The target is a circadian clock KaiB family protein from Phenylobacterium terrae.

Target sequence: MAGAPAPPLDLRLYVAGDSAGARRARENLQRLRTHLPAGSAVEVVDVLVEPGLAEAAGILATPTLSDDGHDPPRRIVGDLSDLDRVMDFFGLAPREAGE

Starting binder sequence: GLKEFFKGLNEEEAEKVRKELLMAISYFIRAEIFELMQIQEELEKAEKLPGGEREKKFKELEKRVDEVIEDLKQLKELFKILDEFIEAIEEKEQ

Modelled complex:
Amino acid sequence: MAGAPAPPLDLRLYVAGDSAGARRARENLQRLRTHLPAGSAVEVVDVLVEPGLAEAAGILATPTLSDDGHDPPRRIVGDLSDLDRVMDFFGLAPREAGE
Amino acid sequence: GLKEFFKGLNEEEAEKVRKELLMAISYFIRAEIFELMQIQEELEKAEKLPGGEREKKFKELEKRVDEVIEDLKQLKELFKILDEFIEAIEEKEQ
């Protein structure tokens, strides 16, 4: 019996260029991608290239990962280093040990 | 180069470039402030650790500080770009 599929997420990661925090956030986002529901969208927005987009979205700090498929958007500030916390925040299945 | 590009902008384009440069600098500064705050928070945790673990964490935090220093060199380059823009606009008004 198939369980109900998790709803897809619409994620944007706002980063400032190639700063150390931005690099860590990008790396950790790649790890998160393997756990996202089918149909999820993932986009990286560099606020040094598109500061107007970040401003219009109300982003106050970077890195920030935003789930825009929600109203209001759900957001985590930081470099996503605690992947289990990030997954719990977005309601994703816990990782298996050793991943 | 950049001065010639800036001199070629009309008033609307110049105003947009000015706003975007200032916003980018602001976001860069805020990103570095956040990183330093995270370093401070991690330092507060690390000082409570047993000696061997504390030493490892302090070395990790020192590395993060070194990375902020490198990032701030990029900020200085953004200031130079803004200054070139301002100079280009002032020269057009001559």
């Amino acid at each position: 019996m198939a369980g109900a599929p998790a709803p897809p997420l619409d994620l944007r990661l706002y980063v400032a260029g190639d700063s150390a925090g931005a690099r860590r956030a990008r790396e950790n986002l790649q790890r998160l991608r393997t756990h996202l529901p089918a149909g999820s969208a993932v986009e990286v927005v560099d606020v040094l290239v598109e500061p107007g987009l970040a401003e219009a979205a109300g982003i106050l700090a970077t890195p920030t990962l935003s789930d825009d498929g929600h109203d209001p958007p759900r957001r985590i500030v930081g470099d996503l280093s605690d992947l289990d916390r990030v997954m719990d925040f977005f309601g994703l299945a816990p990782r298996e040990a050793g991943e | 180069g950049l001065k010639e590009f800036f001199k070629g902008l009309n008033e609307e384009e110049a105003e947009k470039v000015r706003k975007e440069l200032l916003m980018a600098i602001s976001y860069f500064i805020r990103a570095e402030i956040f990183e330093l705050m995270q370093i401070q928070e991690e330092l507060e945790k690390a000082e409570k650790l047993p000696g061997g673990e504390r030493e490892k964490k302090f070395k990790e935090l020192e590395k993060r500080v070194d990375e902020v220093i490198e990032d701030l060199k990029q900020l200085k380059e953004l200031f130079k770009i803004l200054d070139e823009f301002i100079e280009a606009i002032e020269e057009k008004e001559q």

Nothing here was measured; every structure and every effect on binding is a prediction.

The binder with F34L/Q38M, both in helix 2, was a stronger predicted hit than the starting design and became the parent sequence. L34 kept the phenylalanine's contact with target V77 but gave up G78, while M38 reached target G78 and D79 from a previously unengaged position. Two flexible nonpolar side chains may have covered this strand and loop better than one ring.

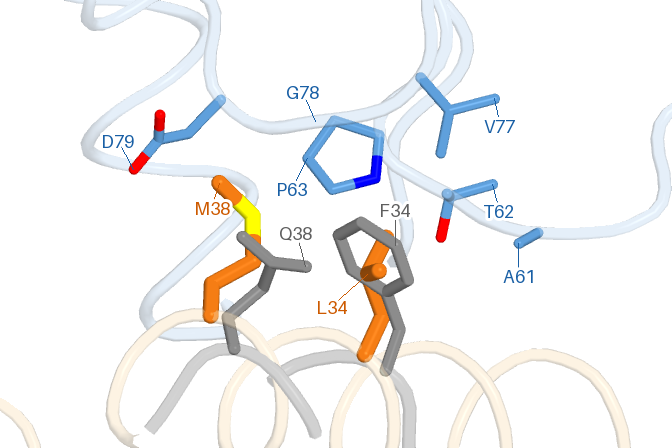
F34L/Q38M near target V77, G78 and D79, with old side chains in gray, new ones in orange and target residues in blue. Here and below, any dashes link polar atoms that lie close in one sampled model; the text goes by what most predictions agree on, which may be fewer bonds.

After E35D/E67W, the predicted affinity for the target was far lower. In the parent sequence, E35 in helix 2 and E67 in helix 3 both formed salt bridges with target R24. The variant could not be placed reliably, perhaps because one acid was shortened and the other replaced by a bulky, uncharged ring.

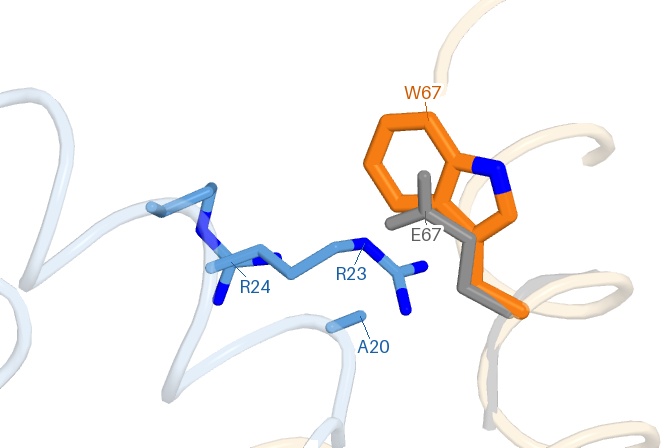
E67W beside target A20, R23 and R24.

In the Y27F/E35W variant, the modelled interaction was greatly weakened, and its position on the target was uncertain. Binder Y27, in helix 2, had rested against target V47, P51, A54 and I59 and hydrogen bonded to the backbone of E55 and I59. Phenylalanine lacks the hydroxyl for those bonds, and tryptophan could not replace the charge of E35 at target R24.

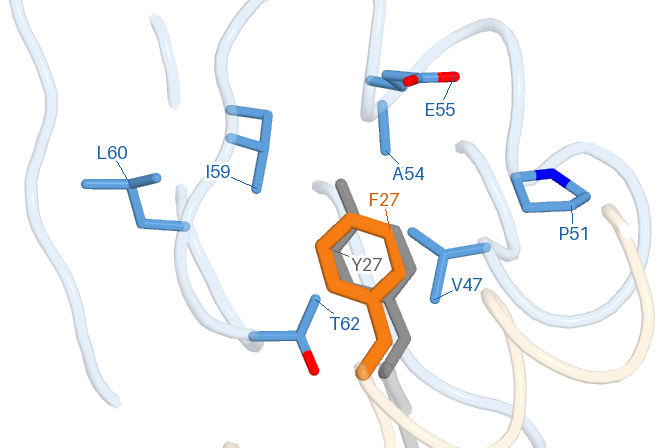
Y27F among target V47, P51, A54, E55 and I59.

The binder with R30Q/A31L, in helix 2, was a much weaker predicted hit than the parent sequence, with no dependable binding mode. R30 had hydrogen bonded to the backbone of target L60, and A31 had only grazed target A16 and T62. Glutamine may have fallen short of the loop, or leucine may have crowded it.

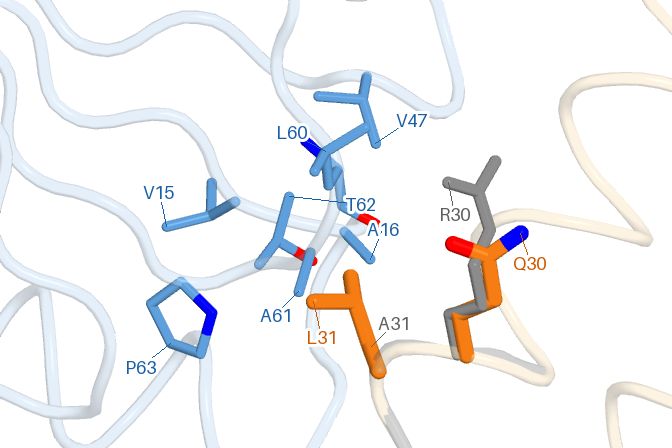
R30Q/A31L laid onto the earlier design's pose, near target A16, L60 and T62.

After M23Q/M38H, the computed affinity fell sharply and the complex could not be modelled with confidence. Binder M23, in helix 2, had lain against P51 and E55 of a target helix, and M38 against target G78 and D79. Both replacements were more polar, which may have suited these contacts poorly.

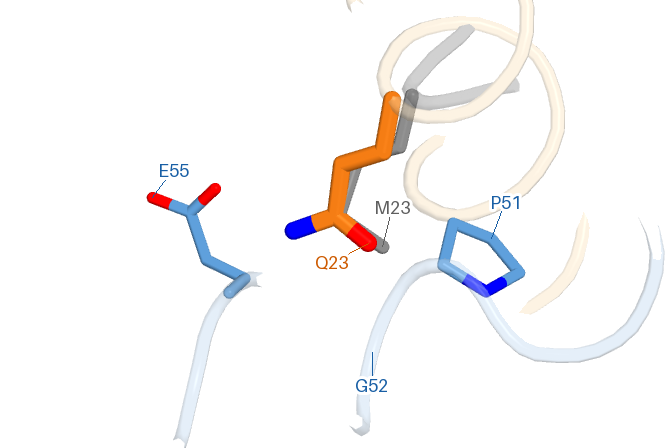
M23Q beside target P51, G52 and E55.

In the E20Y/M38Q variant, the predicted interaction was much weaker. Y20, in binder helix 2, touched target P51 just as the glutamate had, so the ring found no new partner. Q38 merely brushed target R24 and G78. Losing the methionine's contact may have mattered, although these modest changes did not fully explain so large a drop.

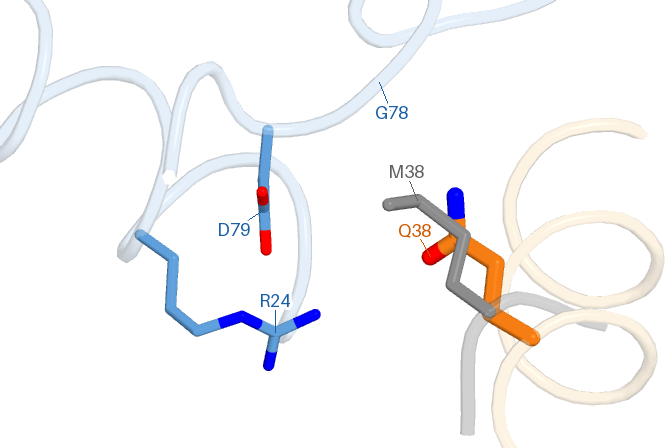
M38Q near target R24, G78 and D79.

The binder with A24Y/E67L was a far weaker hit in the model and had no reliable placement. Binder A24, in helix 2, had sat against L48 in a target loop, where a tyrosine may not have fitted. Leucine at position 67 also removed a charged partner of target R24.

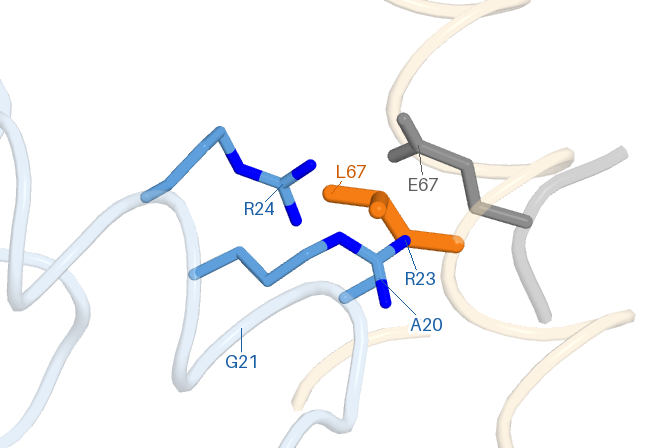
E67L laid onto the earlier design's pose, near target A20, R23 and R24.

After M23R/M38G, the expected affinity was lower. Binder R23 kept the methionine's contacts with target P51 and E55 and added a salt bridge to E55, but G38 no longer engaged the target. Glycine also tends to destabilize helices, so its cost may have outweighed any benefit from the new charge pair.

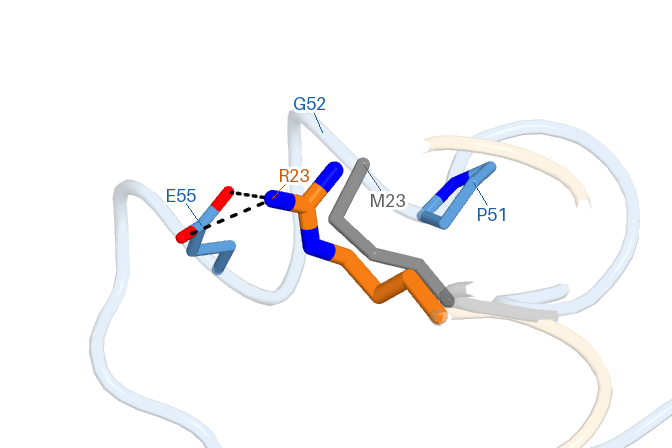
M23R beside target P51 and E55.

In the L34M/E67Q variant, the computed interaction was greatly weakened. Binder M34 still touched target V77. Q67 stayed against target A20 but exchanged the salt bridge with target R24 for a hydrogen bond to target R23. A neutral amide may have been a poor substitute for an acid near these arginines, though the methionine could also have contributed.

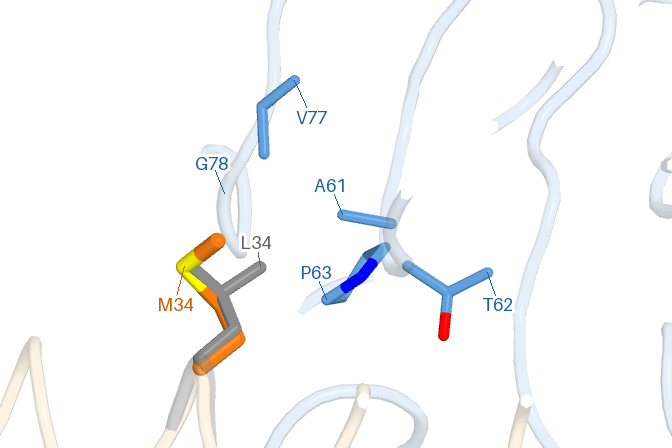
L34M near target P63, V77 and G78.

The binder with R30K/D71Q was a much weaker predicted hit, with an unresolved binding mode. D71, in helix 3, had touched target S19 and hydrogen bonded to the backbone of A20. Aspartate is well suited to accepting a backbone NH at the start of a helix, and glutamine may have fitted less well. Lysine kept the charge of binder R30 but lacked its guanidinium group for bonding to target L60.

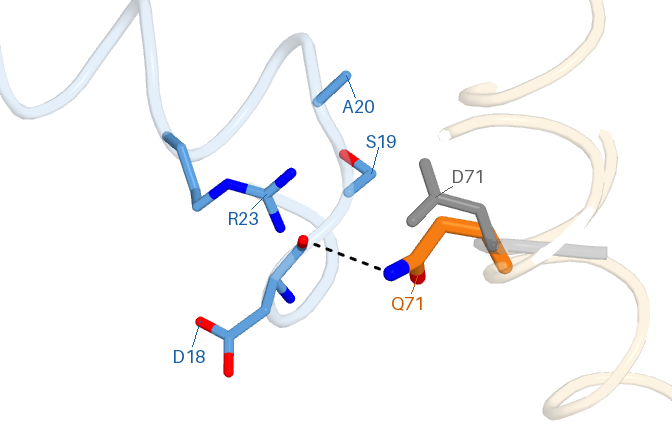
D71Q beside target D18, S19 and A20.

After E67D/I86E, the predicted affinity was higher, and this variant became the parent sequence. The shorter D67 still touched target A20 but lost the salt bridge to R24, while position 86, further along binder helix 3, made no lasting target contact before or after. The contacts did not explain the gain, but the result suggested that this salt bridge was dispensable, at least with an acid still at 67.

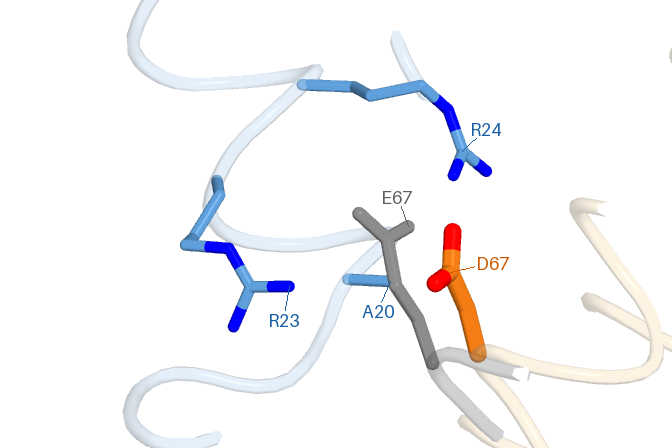
E67D near target A20, R23 and R24.

In the L34P/D71P variant, the modelled interaction was severely weakened and no trustworthy complex emerged. The edits removed the side chains that had met target V77 and the S19 and A20 patch. Proline also cannot donate a backbone hydrogen bond, so both binder helices may have been distorted.

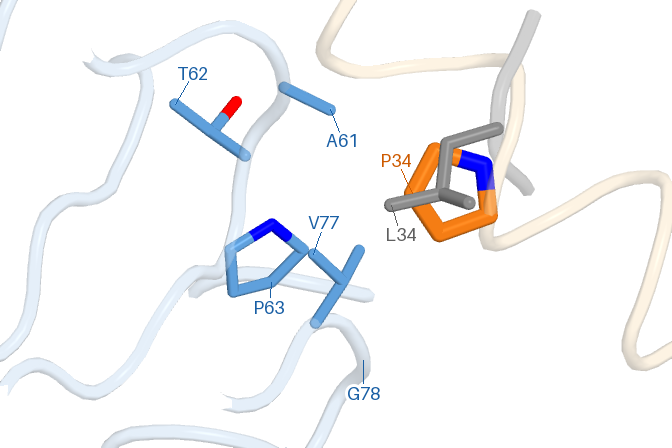
L34P near target P63, V77 and G78.

The binder with R30D/L34A was a far weaker computed hit than the parent sequence and could not be positioned with any certainty. Aspartate could not donate the hydrogen bond that R30 had made to the backbone of target L60, and alanine was probably too small to cover target V77.

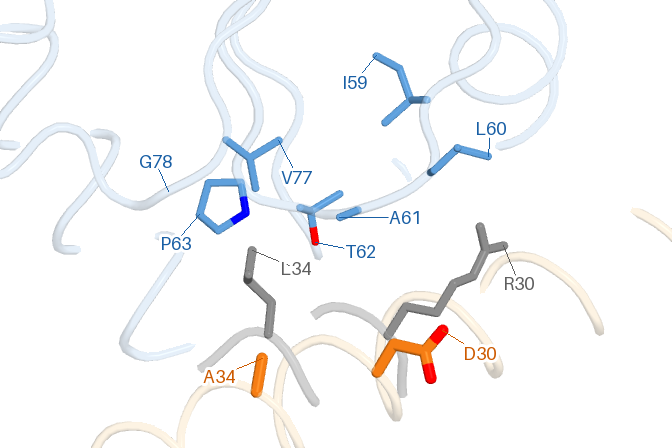
R30D/L34A near target L60, T62 and V77.

After F28M/R64K, the predicted affinity was much lower. F28, in binder helix 2, had spanned target S19 and L48, whereas M28 touched only L48. Neighboring binder Y27 also lost a hydrogen bond it had by then formed to the backbone of target A54. K64, in helix 3, left a positive charge near target R24, as the arginine had. The missing ring thus seemed the likelier cause.

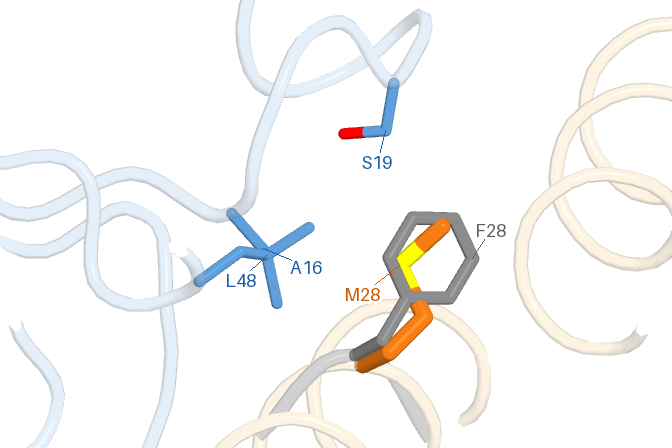
F28M near target A16, S19 and L48.

In the A24L/E35P variant, the expected interaction was far weaker, and the binder's placement was unreliable. Leucine added bulk where alanine had already reached target L48. Proline removed the salt bridge from binder position 35 to target R24 and may have bent helix 2.

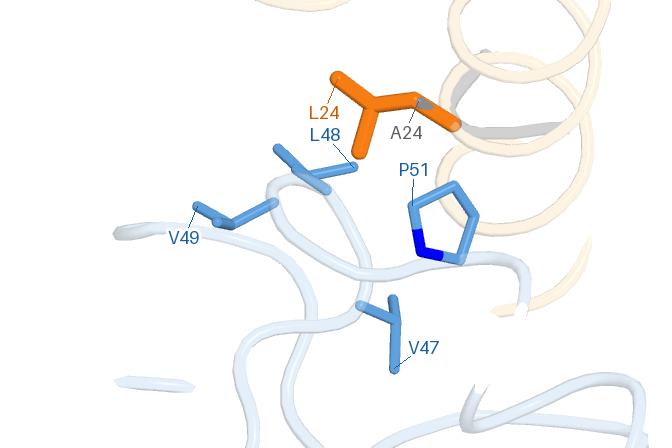
A24L laid onto the earlier design's pose, near target V47, L48 and P51.

The binder with F28Y/D67E was a stronger predicted hit and was carried forward as the parent sequence. Y28 kept an aromatic ring against target S19 and L48, with no new hydrogen bond apparent. E67 stayed against target A20 and regained the salt bridge to R24. Either edit could have helped, and the earlier gain without that bridge argued against crediting it alone.

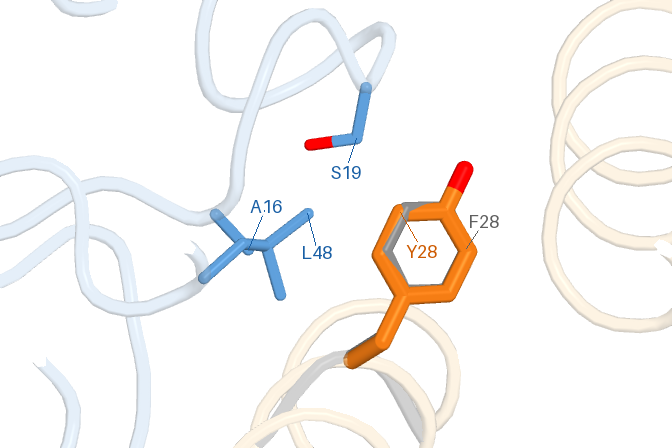
F28Y near target A16, S19 and L48.

After M23R/Y27F, the modelled affinity was lower. Binder R23 again formed a salt bridge with target E55. F27 kept the ring's contacts with target V47, P51, A54 and I59 but lost the hydrogen bonds to the backbone of A54, E55 and I59. This suggested that the hydroxyl mattered, although arginine at 23 was never tested alone.

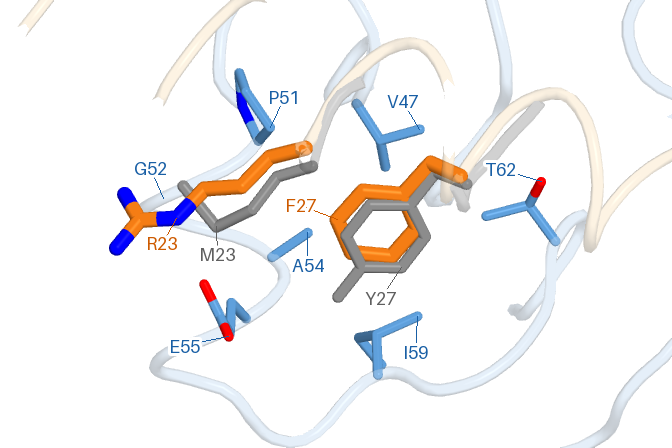
M23R/Y27F among target V47, P51, A54, E55 and I59.

In the R30F/D71R variant, the predicted interaction was greatly weakened, leaving no credible binding mode. Phenylalanine offered no hydrogen bond donor to the backbone of target L60. Arginine at 71 replaced a short acceptor facing the backbone of target A20 with a long positive side chain, which nearby target arginines may have repelled.

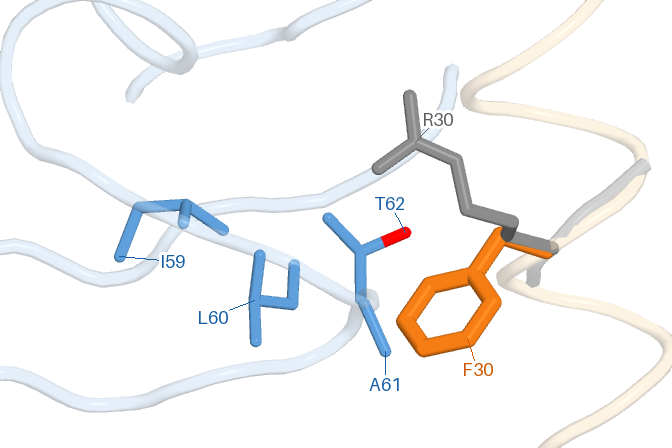
R30F laid onto the earlier design's pose, near target I59, L60 and T62.

The binder with M23N/D71Q was a much weaker computed hit than the parent sequence, and its pose was again uncertain. Asparagine, shorter and more polar than methionine, probably covered target P51 and E55 poorly. Glutamine once more displaced the aspartate that had bonded to the backbone of target A20.

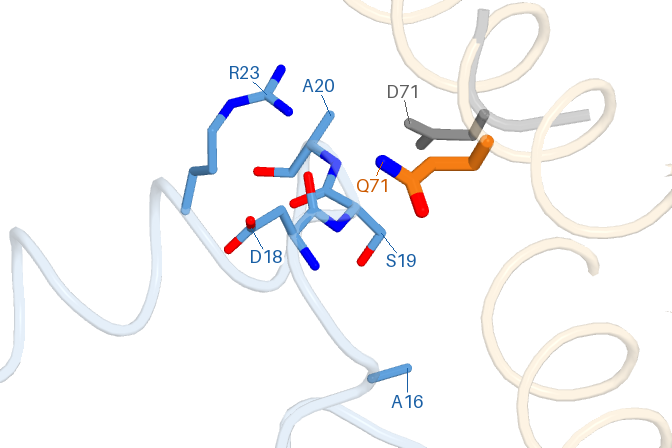
D71Q laid onto the earlier design's pose, near target S19, A20 and R23.

The best design overall came from the F28Y/D67E round and differed from the start by F28Y/F34L/Q38M/I86E. It was predicted to bind far better than the starting design, through a confidently modelled interface.

Final binder sequence: GLKEFFKGLNEEEAEKVRKELLMAISYYIRAEILELMMIQEELEKAEKLPGGEREKKFKELEKRVDEVIEDLKQLKELFKILDEFEEAIEEKEQ

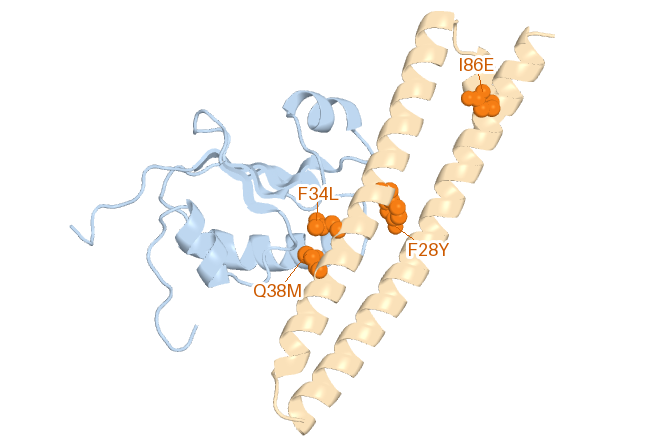
The final complex, with the target in pale blue, the binder in pale orange and side chains that differ from the start as orange spheres.

Because edits came in pairs, the preferences at single positions remained inferences. The predictions favored a binder whose helix 2 combined nonpolar contact with hydrogen bonds to the target's backbone. Tyrosine at 27 supplied both, around target V47, P51, A54, E55 and I59, and arginine at 30 reached the backbone of target L60. Around them, the preferred side chains were methionine at 23 against target P51, a small alanine at 24 against L48, an aromatic ring at 28 across S19 and L48, and leucine at 34 against V77. Methionine at 38 was also favored, although its contact with target G78 and D79 was not evident in the final model.

Near the target helix carrying A20 and R24, the predictions favored acids: glutamate at binder position 35, glutamate or aspartate at 67, and aspartate at 71 for the backbone of A20. They disfavored variants that removed those charges, replaced R30, dropped the hydroxyl of Y27, added bulk at 24 or 31, or put proline or glycine into the contacting helices. Even a new salt bridge to target E55 did not improve predicted binding when established contacts were lost alongside it.